# Tuning a nanobody against a CoA-binding domain-containing protein

The target is a CoA-binding domain-containing protein, or possibly one domain of it. The binding site spans helices and neighboring loops, and the binder is a 122-residue nanobody. All structures and binding outcomes here are computed, not measured.

Target sequence: MKTLVIGATTNKERYAYKAIHSLVDKSHQVVAIGVKPGMALDVIIETEKLPFKGIDTVTLYINPKVQQEYYEYIVSLHPRRVIFNPGTENPEFYSILEKNNIQYEVACTLVLLATNQY

Starting nanobody sequence: EVQLVESGGGLVQPGGSLRLSCAASGFTDEILFMAWYRQAPGKGRELVAGILSTGHITYADSVKGRFTISRDNAKNTLYLQMNSLRPEDTAVYYCAALVWGPSGRPRDYLYWGQGTLVTVSS

Numbering runs sequentially along each chain, without an antibody scheme. Of the nanobody's binding loops, CDR1 and CDR2 hydrogen-bond to target Tyr15 through Leu32 and Ser53, while CDR3 lies against target Lys18, His21, Leu110 and Val111. Each round mutates the working design, the best so far, and is judged against it.

## Round 1: T58N+D108P

Binder Thr58 in CDR2 grazes target Val106, and Asp108 in CDR3 forms a salt bridge with target Lys26. If the binder carried T58N+D108P, would binding get stronger?

Prediction: No, it would weaken instead. The variant cannot be placed reliably on the target, and this round cannot separate the two mutations. The pair is dropped.

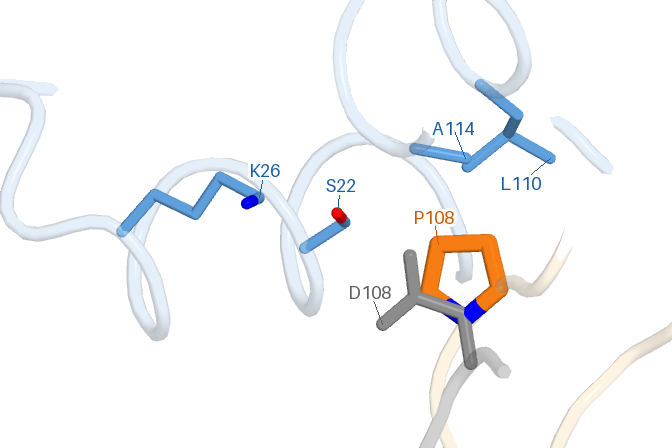
D108P, with the old side chain gray, the new one orange, and target Ser22, Lys26, Leu110 and Ala114 blue. These views use one predicted model apiece and draw its polar contacts as dashes; some don't hold up in repeat predictions, and the text doesn't count them.

## Round 2: F33R

Binder Phe33 in CDR1 rests against target Val111. Is F33R a gain, a loss or neutral for binding?

Prediction: A large loss. No dependable complex emerges, and Phe33 stays. Arginine's long, positively charged side chain may be hard to accommodate beside this valine.

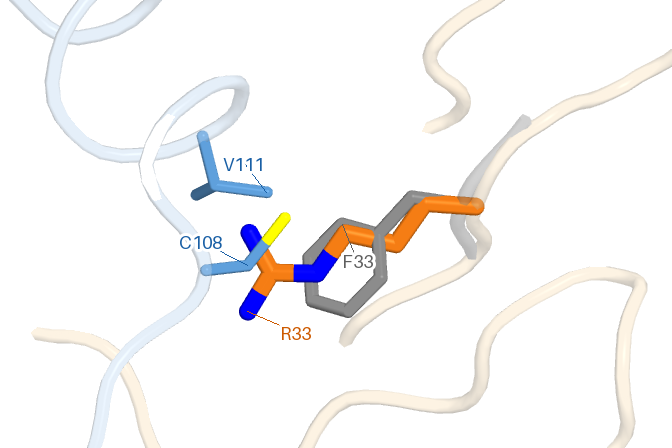
F33R, laid onto the earlier design's pose, near target Cys108 and Val111.

## Round 3: H56Y+W100L

Binder His56 in CDR2 meets the target loop at Pro86 and Gly87, while Trp100 in CDR3 lies against target Lys18 and His21. If built, would H56Y+W100L beat the working design?

Prediction: Probably not; it would fall short. Its placement is uncertain. A larger ring at 56, the missing ring at 100, or both could be responsible, and neither mutation is kept.

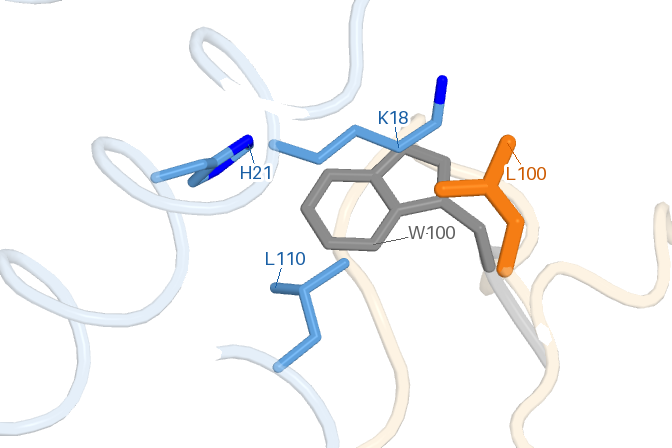
W100L beside target Lys18, His21 and Leu110.

## Round 4: L52F+L98H

Binder Leu52 in CDR2 contacts target Tyr15 and Pro86, and Leu98 in CDR3 contacts target Leu110 and Val111. Is the binder improved by L52F+L98H?

Prediction: It appears not; binding worsens sharply. There is no trustworthy structure to inspect, but phenylalanine may crowd its site, and polar histidine may suit the hydrophobic patch poorly. Both leucines remain.

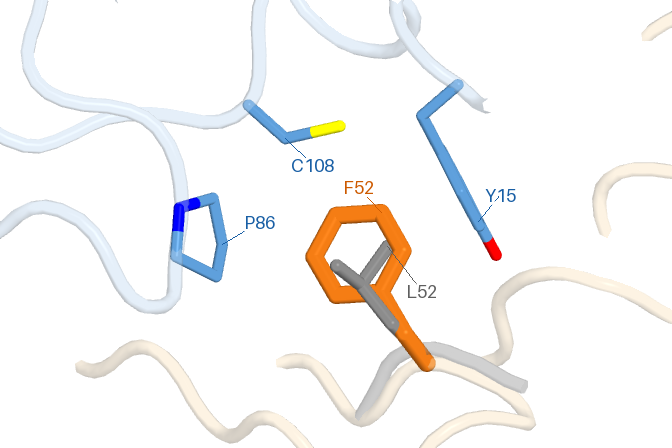
L52F, overlaid on the earlier design's pose, with target Tyr15, Pro86 and Cys108.

## Round 5: W100L+D108A

Binder Trp100 leans on target Lys18 and His21, and Asp108 pairs with target Lys26. After W100L+D108A, how well does the nanobody bind?

Prediction: Probably less well than before. An aromatic ring and a charge disappear together, and with the new contacts unresolved, neither can be singled out. The working design stands.

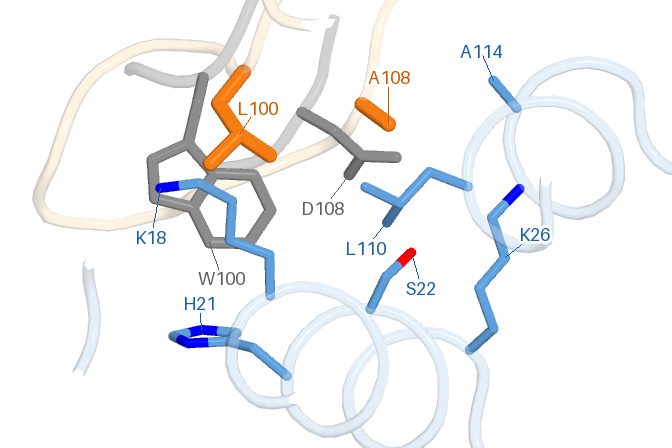
W100L+D108A among target Lys18, His21, Ser22, Lys26, Leu110 and Ala114.

## Round 6: W100T

Small, polar threonine replaces the binder tryptophan that touches target Lys18 and His21. Does W100T leave binding increased, decreased or unchanged?

Prediction: Roughly unchanged. Thr100 only brushes target Lys18, but binder Arg105 now reaches target His21, and binder Pro106 meets target Lys18 and Leu110. The rest of CDR3 seems to compensate for the missing ring. Trp100 is retained.

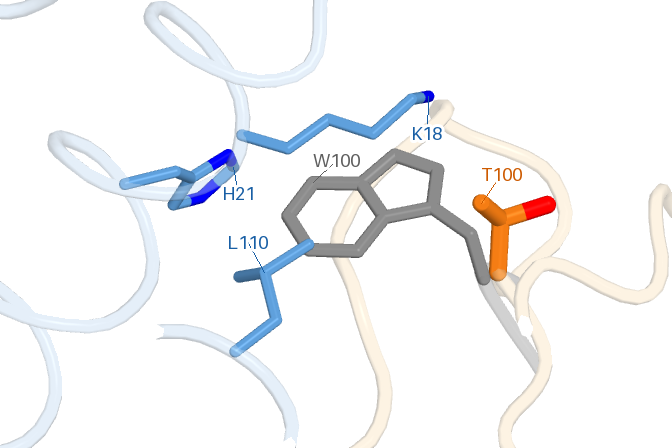
W100T with target Lys18, His21 and Leu110.

## Round 7: W100L

This time the only change is leucine for binder Trp100, the neighbor of target Lys18 and His21. Would W100L make binding stronger?

Prediction: No, it would weaken. No reliable binding geometry is found, so contacts cannot explain why leucine fares worse than threonine. Hydrophobicity alone seems insufficient here. The mutation is discarded, and may have contributed to the losses in rounds 3 and 5.

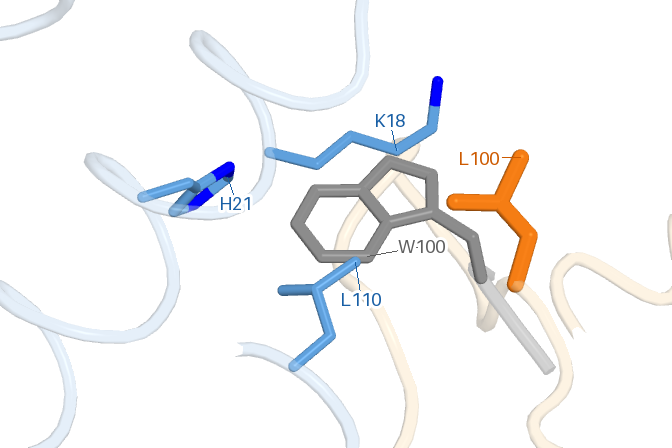
W100L near target Lys18, His21 and Leu110.

## Round 8: L110Y

The binder has its own Leu110, in CDR3, which skims target Ala114 and Thr115. Does L110Y count as a gain, a loss or neutral?

Prediction: A large loss. The variant has no convincing placement, and leucine stays. Tyrosine's rigid ring may be too bulky for the space beside this helix.

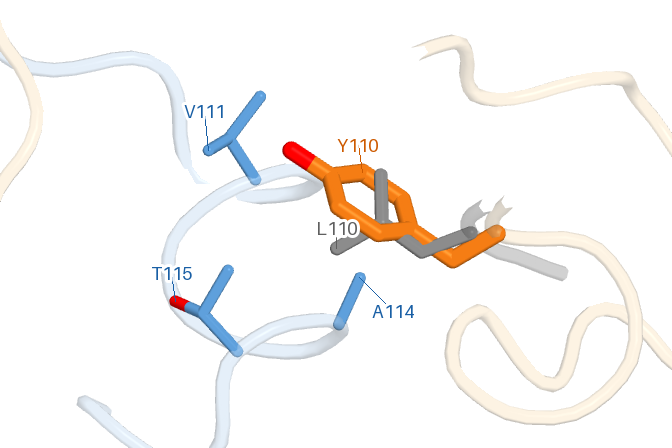
L110Y, superimposed on the earlier design's pose, with target Val111, Ala114 and Thr115.

## Round 9: D108P

Proline replaces binder Asp108, the salt-bridge partner of target Lys26. Assuming D108P were built, would it outperform the working design?

Prediction: Most likely, yes. Pro108 nestles against target Ser22, Leu110 and Ala114. An exposed salt bridge often contributes little because water competes for both charges, so a compact nonpolar ring that also stiffens the loop may be worth more. D108P joins the working design. The comparison also implicates T58N in round 1's loss.

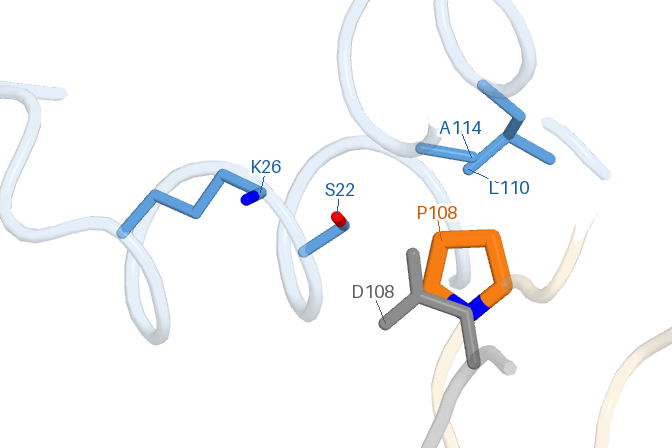
D108P amid target Ser22, Lys26, Leu110 and Ala114.

## Round 10: P108W

Binder Pro108 now sits against target Ser22, Leu110 and Ala114. Does P108W improve the binder?

Prediction: It appears not; binding becomes much worse. The complex cannot be modelled with confidence. Tryptophan probably overfills the space, and it gives up proline's backbone constraint. Pro108 is kept.

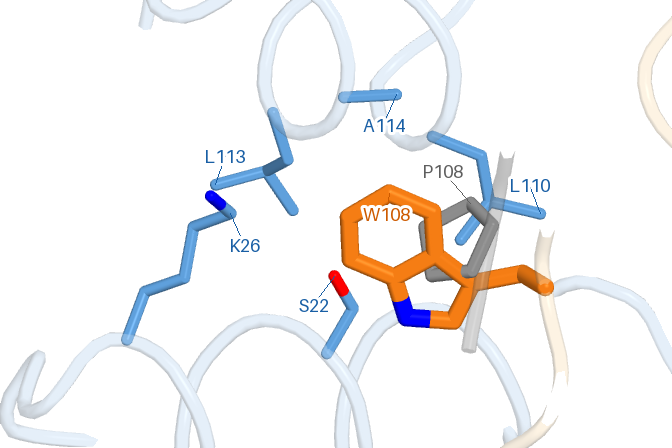
P108W with target Ser22, Lys26, Leu110, Leu113 and Ala114.

## Round 11: F33E+P102R

In the working design, binder Phe33 contacts target Pro86, Cys108 and Val111, while Pro102 in CDR3 has no consistent partner. How well does the nanobody bind after F33E+P102R?

Prediction: Probably far better than before. Glu33 only grazes target Cys108 and Val111, and Arg102 makes no lasting contact. Elsewhere, binder His56 gains contact with target Pro86 and a hydrogen bond to the target's Gly87 backbone, and binder Arg105 forms a salt bridge with target Asp25. Binder Thr58 and Leu110 lose their packing against target Pro86 and Val111, respectively.

The mutated residues' own contacts do not explain the gain, which may come from the loops resettling. Neither mutation can be credited alone, and both are carried forward.

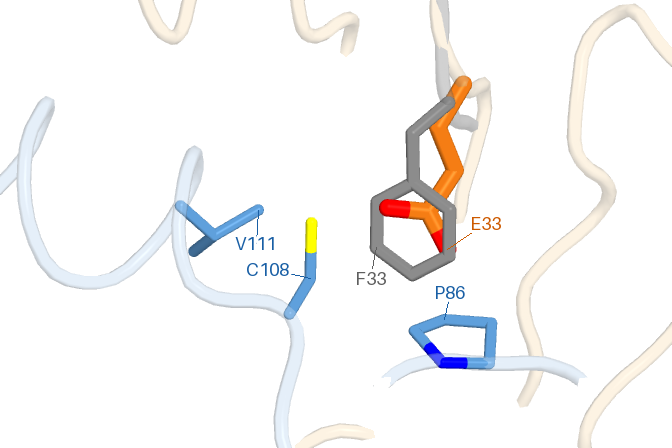
F33E beside target Pro86, Cys108 and Val111.

## Round 12: L52F

Binder Leu52 fits against target Tyr15 and Pro86. If the binder carried L52F, would it bind more strongly?

Prediction: No, binding would weaken greatly. Phe52 keeps both partners and adds target Cys108, but binder Thr58 loses a hydrogen bond to target Glu89. The larger ring may push CDR2 out of position despite touching more of the target. Leu52 stays.

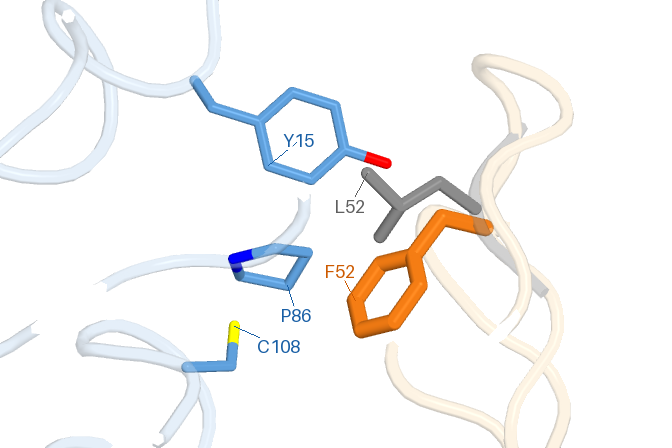
L52F among target Tyr15, Pro86 and Cys108.

## Round 13: P108A

Alanine replaces the binder proline that meets target Ser22, Leu110 and Ala114. Is P108A a gain, a loss or neutral?

Prediction: A loss. Ala108 hardly reaches those residues, and binder Leu110 loses its packing against target Thr115. Alanine probably underfills the space and leaves the loop looser, so proline remains.

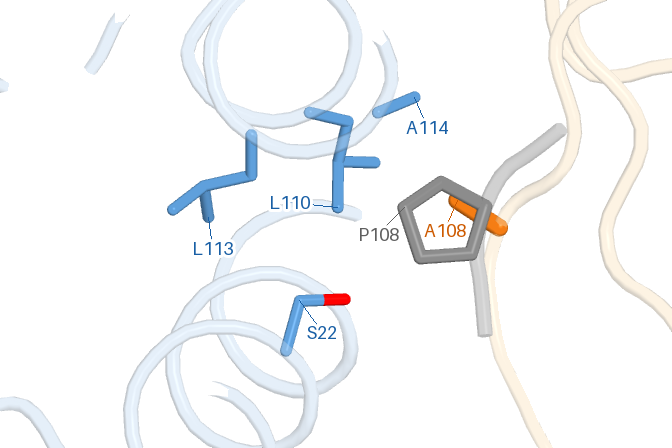
P108A near target Ser22, Leu110, Leu113 and Ala114.

## Round 14: W100L+P108A

Binder Trp100 covers target Lys18 and His21, while Pro108 adjoins target Ser22, Leu110 and Ala114. Would W100L+P108A beat the working design?

Prediction: Probably not; it would fall far short. No credible bound arrangement emerges. Each mutation has been unfavorable alone, and together they plausibly remove support from both parts of CDR3. Neither is adopted.

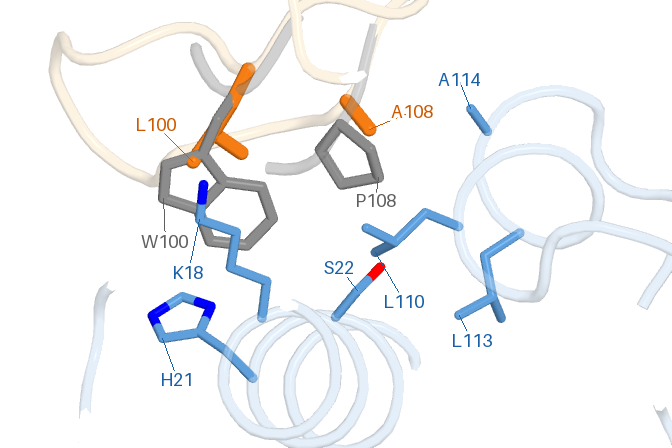
W100L+P108A with target Lys18, His21, Ser22, Leu110, Leu113 and Ala114.

## Round 15: W100L

With Glu33, Arg102 and Pro108 in the binder, Trp100 still contacts target Lys18 and His21. Is this design improved by W100L?

Prediction: It appears not; binding worsens greatly. Leu100 holds target Lys18 but not His21. Binder Pro106 and Pro108 pick up target Asp25 and Leu113, respectively, yet salt bridges from binder Glu30 to target Lys18 and binder Arg105 to target Asp25 disappear. Tryptophan's broad ring may help organize this region, and it is retained.

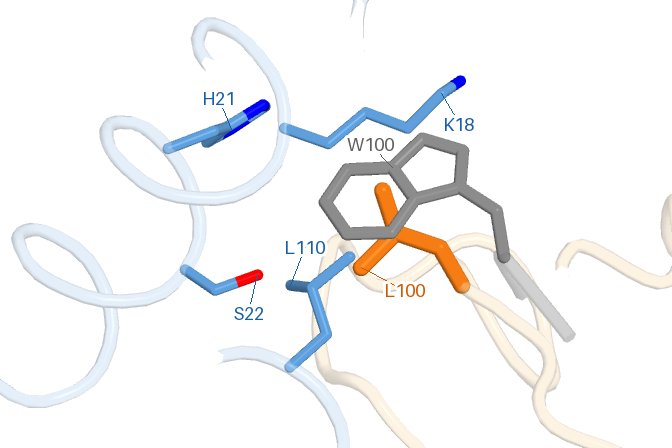
W100L alongside target Lys18, His21, Ser22 and Leu110.

## Round 16: L110M

Binder Leu110 rests against target Thr115. After L110M, how well does the nanobody bind?

Prediction: Probably better than before. Met110 touches target Val111 as well as Thr115, although binder Arg105 loses its salt bridge to target Asp25. Flexible, unbranched methionine may follow the helix surface more closely than leucine or tyrosine can. L110M is kept.

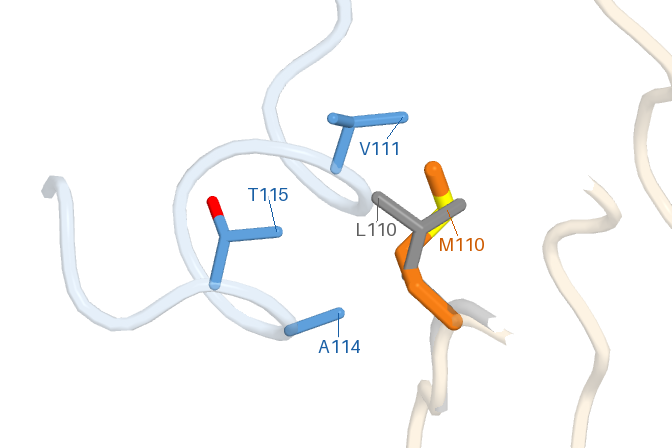
L110M beside target Val111, Ala114 and Thr115.

## The resulting design: F33E+P102R+D108P+L110M

The best design overall is predicted to bind far better than the start, and its interface is modelled with confidence.

Final sequence: EVQLVESGGGLVQPGGSLRLSCAASGFTDEILEMAWYRQAPGKGRELVAGILSTGHITYADSVKGRFTISRDNAKNTLYLQMNSLRPEDTAVYYCAALVWGRSGRPRPYMYWGQGTLVTVSS

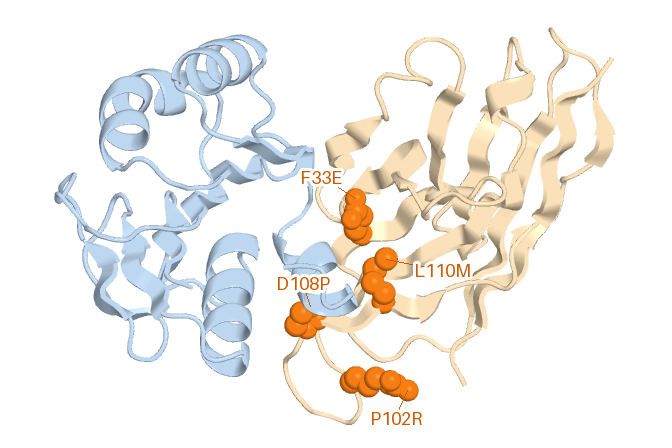
The final complex, with the target pale blue, the binder pale orange, and side chains that differ from the start as orange spheres.

## What this target wants from a binder

Around target Tyr15, the predictions favor hydrogen bonds from binder Ser53 and the Leu32 backbone, with leucine at binder position 52. Binder His56 holds the target's Pro86 and Gly87 loop, and acidic Glu30 pairs with target Lys18. Binder Trp100 offers a broad aromatic face to target Lys18 and His21, although threonine does about as well in the starting design.

Along the target's helical stretch from Leu110 to Thr115, they favor closely fitting nonpolar binder side chains: Leu98, compact Pro108 and flexible Met110. Binder Glu33 and Arg102 are favored as a pair, their separate roles unknown.

In the binder, the predictions argue against arginine at 33, leucine at 100, alanine at 108, probably asparagine at 58, and the bulky aromatics tried at 52, 108 and 110. Fit appears to matter more than side-chain bulk or keeping every salt bridge.